# Mutating a minibinder against CheW

The target is the chemotaxis protein CheW from Micrococcales.

Target sequence: MTELVTFTVAGARCAVDVTRVREVVRATRRTPVPLAPPDVDGLMNLRGQVLMCLDPRTRLGLDARFVEGDRMAIVVDARGETLGLLVDEVGEVVDLDPGELRPAPTTLDPTLRANIAGAHPLPDGLLLVLDLDAVTAPCPTALEKEHLS

Starting binder: SEREEQIKNILDYLEEYLKGKSKDAEDFVKRAREGKVTKEDVYDFLERHHRYFEGSYRAWLQIGKLLLLL

The predicted pose of the binder on its target:
């Protein structure tokens, strides 16, 4: 059994592994970063720690139109960073058997499907378990190996 | 001070990240270390070179933190 945090993004019912989640907070004021990619919403100060907040709507191929109102931030560990993932509403934590996850339906939009680790039926729809590392991957540049450490 | 130490750590990262990308980028970091860079200067740098930062949320975070601290 795997515990998942459930939430919504632009009407899609999503989930991530609870072990990747540090906390869930109300998304407070964010400071924009000029000229950053569209998936970067801005910087949020959480108790003195400055976090990058991402809006997953673009990466998921969902409607990214600006909508006023409070959103929630799911603070996650992904790709060696602590990031805020902006979501519409946070749902319950659920227990799922990993062996009962199905492949994402082939009828889903390909952009959304590319970011799904698996799907689970619900009485009124589908729970999409996100591939958090895919969802949070930076948009690649045209110039590979620009930065070598 | 804590602010000065934070700026130093950001610039240590940015110096390595921007190393070899252009003379303009290397000069920007040098001027920033000398305390000669304003928020407007960071914006102007990003208008010229934001493509250097695509592909790294960590780099975007550091330049964004610099803007907050200036």

All structures and binding effects here are computed rather than measured, and may be mistaken.

Step 1. Y17L leaves predicted affinity essentially unchanged, so the starting design remains the parent, the best so far. Position 17 lies in the binder's first helix, where neither the aromatic ring nor the smaller leucine makes steady contact with CheW.

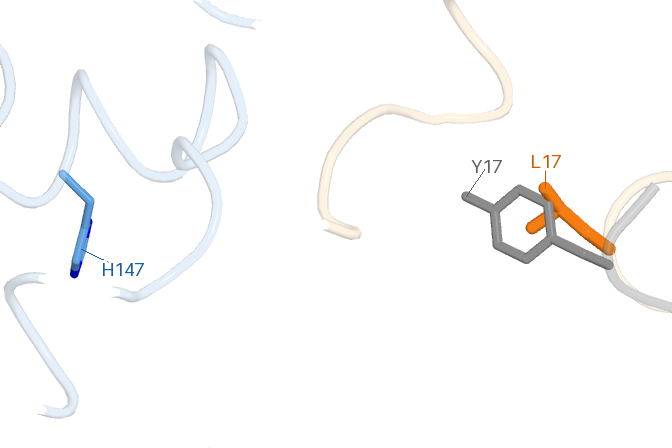
Y17L near target H147, with the old side chain in gray, the new one in orange and target residues in blue. These views use one predicted model apiece and draw its polar contacts as dashes; a bond that most other predictions lack is treated as absent in the text.

Step 2. Y52R with K65E ties with the parent and is not kept. Binder position 52, in helix 3, has no steady contact either way. In helix 4, E65 rests on target V50 as the lysine did, suggesting that the side chain's carbon stretch matters more than its charge. Binder Y57 gains contact with target L83, while binder R58 loses its salt bridge to target E81.

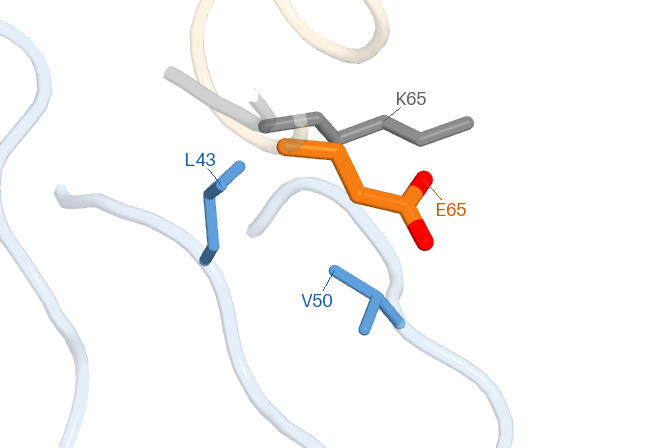
K65E beside target L43 and V50.

Step 3. Y17I with R58K lowers predicted affinity, and both are dropped. Position 17 still makes no lasting contact. In helix 4, R58 lay against target E81 and paired with its charge, whereas the shorter lysine only grazes it. Binder H50 also leaves target L35. These losses may contribute, although the salt bridge disappeared in step 2 without a net cost.

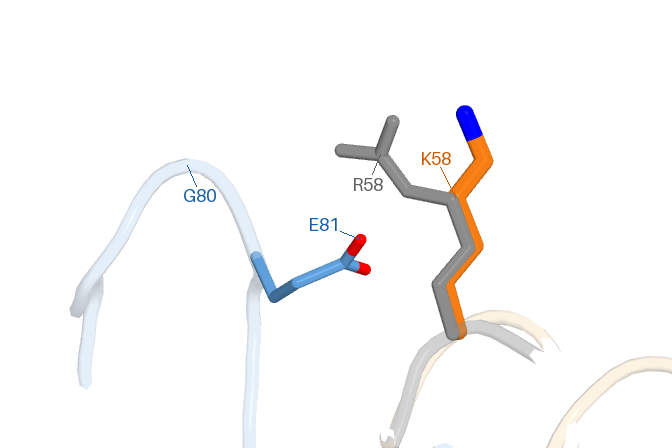
R58K with target G80 and E81.

Step 4. The pair Y57L and W60L is far inferior by the score, and the variant cannot be placed reliably on CheW. In the parent's helix 4, Y57 hydrogen-bonds to target D39 and lies against D39, V40, L54, A137 and P138, while W60 covers target V33, L35, A36 and P37. Leucines probably cannot span these largely nonpolar patches as broad rings do, but the two losses cannot be separated.

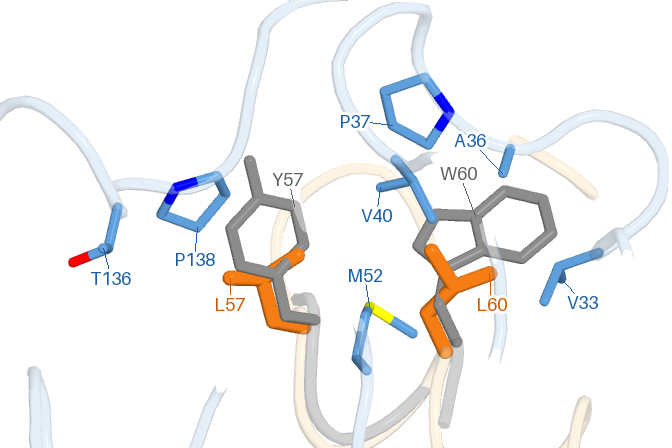
Y57L and W60L among target V33, A36, P37, V40, M52, T136 and P138.

Step 5. With E4K and Y17K, predicted affinity falls, so the parent stands. Neither helix 1 position holds a contact with CheW before or after, leaving the drop unexplained by the interface. The added positive charge might affect the binder itself.

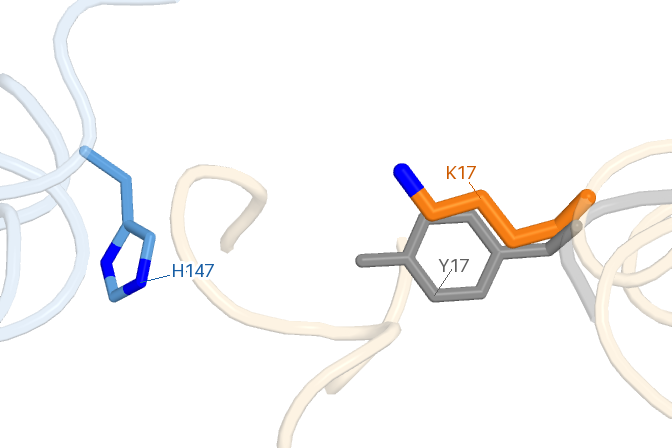
Y17K near target H147.

Step 6. L61I gives much lower predicted affinity and is discarded. The leucine, in helix 4, only brushes target L43, V50, L51 and M52, while isoleucine presses against target M52 and E81. Closer contact need not be favorable: isoleucine branches right beside the backbone, which may crowd this spot or strain the helix.

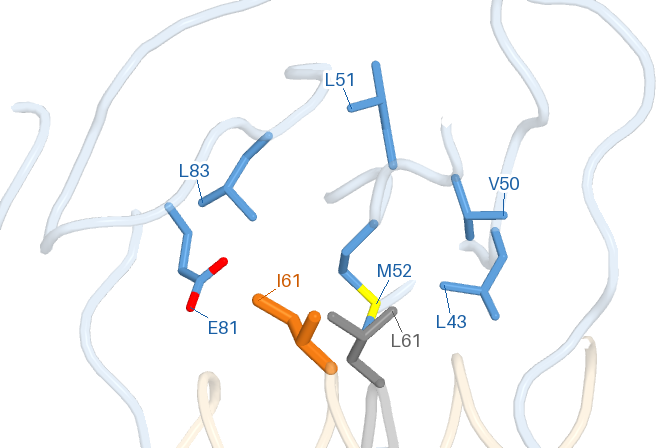
L61I surrounded by target L43, V50, L51, M52, E81 and L83.

Step 7. Together, Y17H, E54R and S56A are far inferior to the parent by the score, with no trustworthy binding pose. Binder E54, ending helix 3, had skimmed target C139 and T141, and S56, in the following loop, had skimmed target P138. Y17 had no steady partner. Such light contacts explain little, though reversing a charge or removing a hydroxyl could unsettle the turn into helix 4.

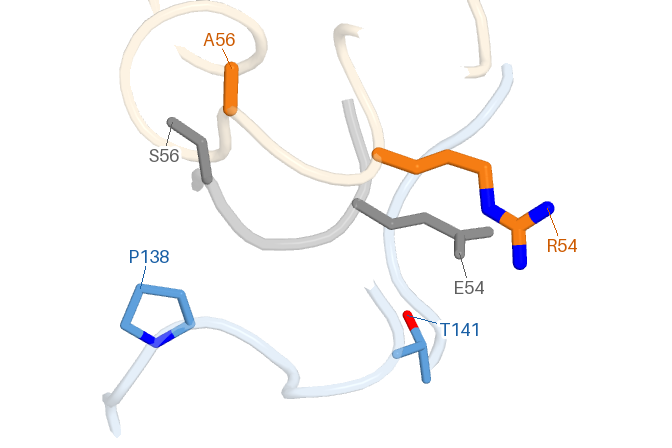
E54R and S56A near target P138 and T141.

Step 8. Y57W raises predicted affinity, and this variant becomes the parent. Tryptophan gives up the tyrosine's hydrogen bond to target D39 but forms one to the backbone of target T136. It retains packing against target D39, V40, L54, A137 and P138, and also reaches P37 and L83. The larger ring appears to fill this mostly hydrophobic site more completely.

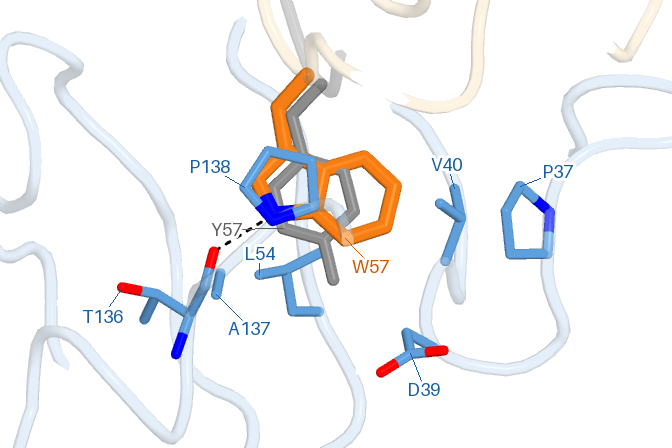
Y57W amid target P37, D39, V40, L54, T136, A137 and P138.

Step 9. Y43L makes no real difference to predicted affinity, so the tyrosine stays. Both side chains reach from binder helix 3 to rest on target P34. A proline ring offers a small nonpolar surface, which leucine apparently covers well enough.

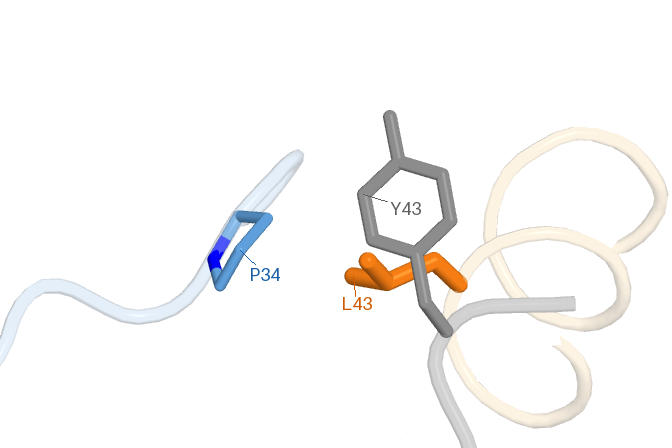
Y43L next to target P34.

Step 10. Predicted affinity drops sharply with S56M, which is rejected. The loop serine lightly touched target P138, but methionine finds no stable partner and the binder shifts. Binder W57 loses target P37 and D39, and binder R58 comes away from target E81. Serine can cap the start of a helix, so replacing it may disturb how helix 4 presents these residues.

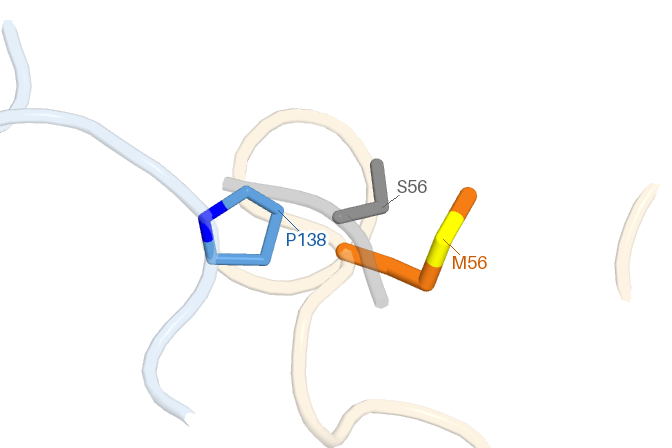
S56M beside target P138.

Step 11. E54Q is level with the parent by the score and is not adopted. The binder's glutamate had only a glancing contact with target C139, and glutamine has none that persists. The negative charge here seems dispensable.

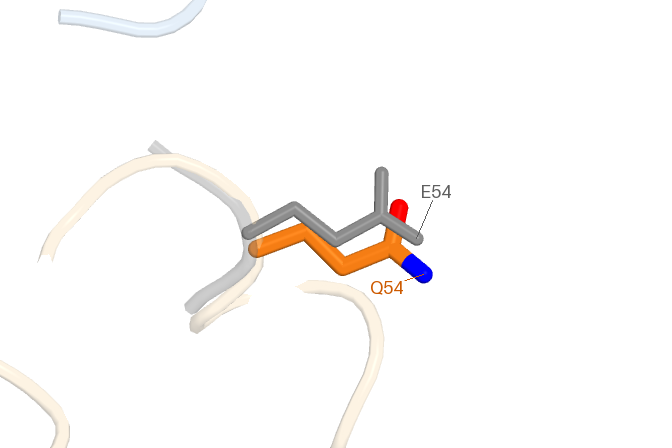
E54Q, with no target residue close enough to draw.

Step 12. Combining S56D, L61I and G64Q makes predicted affinity much lower and leaves the pose uncertain. In the parent, L61 sits against target V50 and L51, S56 grazes target P138, and G64, in helix 4, grazes target V33 and L43. Glutamine may not fit where glycine does, but L61I was already costly alone, so the other two mutations cannot be judged.

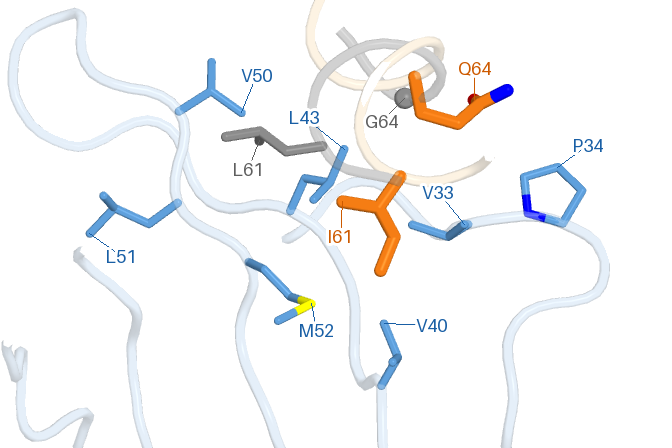
L61I and G64Q with target V33, P34, V40, L43, V50, L51 and M52.

Step 13. The trio L46F, G55M and L61V is also far inferior by the score, and yields no dependable pose. Binder L46, in helix 3, had been just touching target P34 and L35, and loop residue G55 just touching target P138 and C139. Both gain bulk, while valine brings isoleucine's early branching to the position facing target V50 and L51. Any of the three could be responsible.

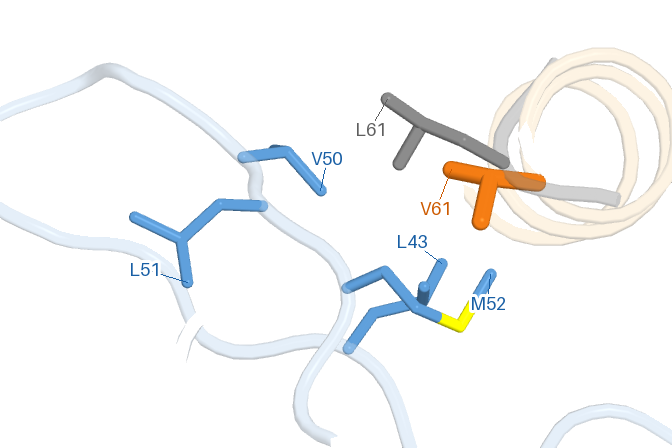
L61V, laid onto the parent's pose, with target L43, V50, L51 and M52.

Step 14. Predicted affinity holds steady with Y17F, Y43E and L68I, and none is carried forward. F17 stays out of contact, and E43 keeps only a faint touch on target P34. Near the end of helix 4, I68 meets target T31 and L43 just as leucine did, while binder L61 gains contact with target L43. These positions seem tolerant, unless small effects cancel.

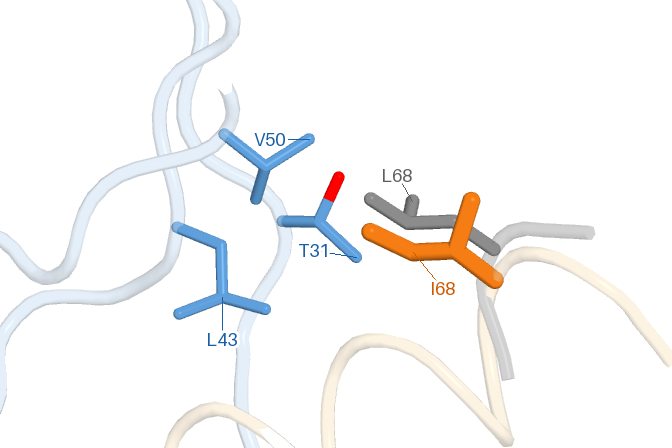
L68I against target T31, L43 and V50.

Step 15. E54D with L67H is superior by the score, giving a new parent. D54 loses the slight contact with target C139, and H67, in helix 4, lays its ring on target P34 in place of leucine. Elsewhere, binder Y43 gains target L35 and binder L46 settles onto target P34 and L35, though binder L68 leaves target L43. Better seating of helix 3 may explain the gain, but neither mutation can be credited alone.

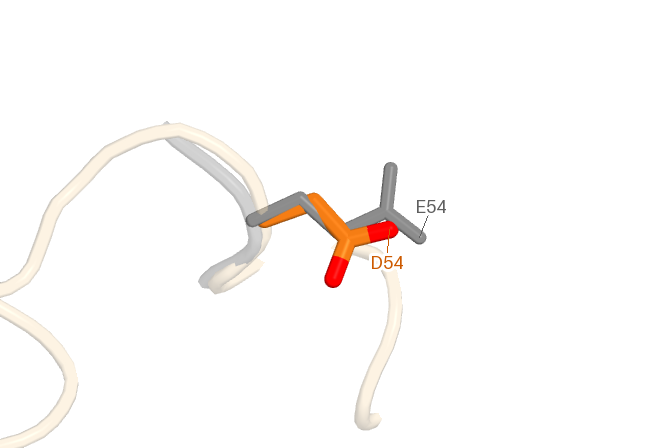
E54D, with no target residue within drawing range.

Step 16. K65M leaves predicted affinity about where it was, and the parent is retained. Methionine lies on target V50, as lysine and glutamate did. All three offer a stretch of carbon atoms, which may be all this valine needs.

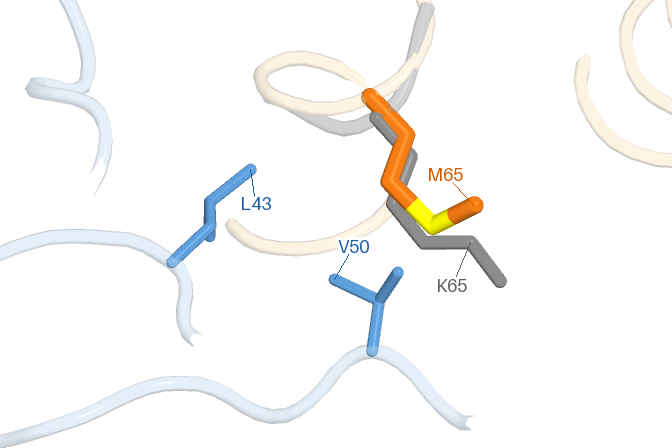
K65M beside target L43 and V50.

Step 17. For R58N, L61K and K65M together, predicted affinity is higher, and all three are kept. At binder position 58, packing against target E81 gives way to a backbone hydrogen bond with it. L61 lay on target L51 and M52, whereas K61 contacts only M52, its flexible, unbranched chain perhaps fitting more easily. M65 stays on target V50. Since K65M alone was neutral, the gain probably involves position 58, 61 or both.

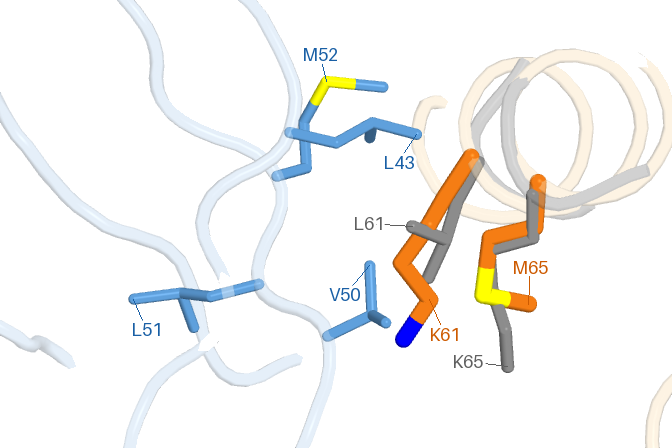
L61K and K65M with target L43, V50, L51 and M52.

Step 18. W57N is inferior by the score, so tryptophan stays. Asparagine preserves the hydrogen bond to the target T136 backbone and the contact with P138, but loses target P37, D39, V40, L54, L83 and A137. The ring's broad packing therefore seems to supply something that the hydrogen bond cannot.

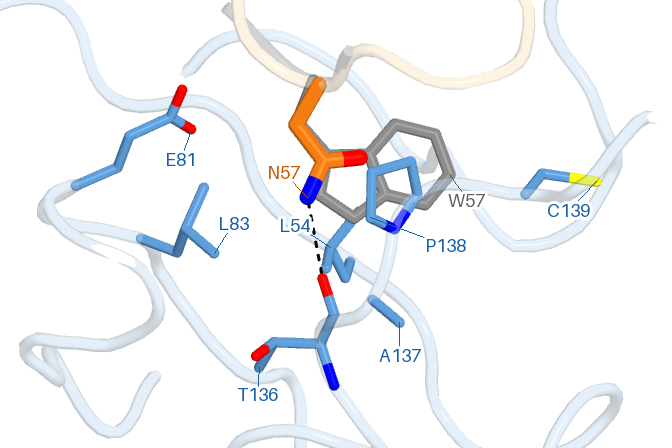
W57N among target L54, E81, L83, T136, A137, P138 and C139.

The best design is that of step 17, carrying E54D, Y57W, R58N, L61K, K65M and L67H. Its predicted affinity is much higher than the starting binder's, and its interface is modelled with confidence.

Final binder: SEREEQIKNILDYLEEYLKGKSKDAEDFVKRAREGKVTKEDVYDFLERHHRYFDGSWNAWKQIGMLHLLL

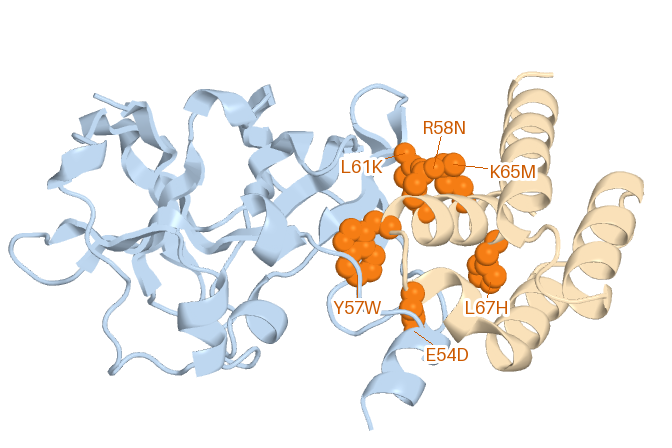
The final complex, with CheW in pale blue, the binder in pale orange and the mutated side chains as orange spheres.

Against CheW, the predictions favor large aromatic residues on binder helix 4. Tryptophan at 57 fills the site lined by target P37, V40, L54, L83, A137 and P138. W60 covers target V33 and L35 to P37, though it was never changed alone. Binder Y43, L46, E47 and H67 add carbon surface around target P34 and L35, with some latitude at 43.

Around this core, binder N58 and D54 make backbone hydrogen bonds with target E81 and C139 respectively, and no salt bridge appears necessary. Position 61 accepts leucine or, alongside N58 and M65, lysine near target M52. Position 65 takes charged or neutral chains over target V50, and 68 takes leucine or isoleucine against target T31.

The predictions argue against shrinking the ring at binder position 57, placing a side chain that branches beside the backbone at 61, or replacing S56. Every variant lacking that serine fared much worse, although only methionine was tested alone.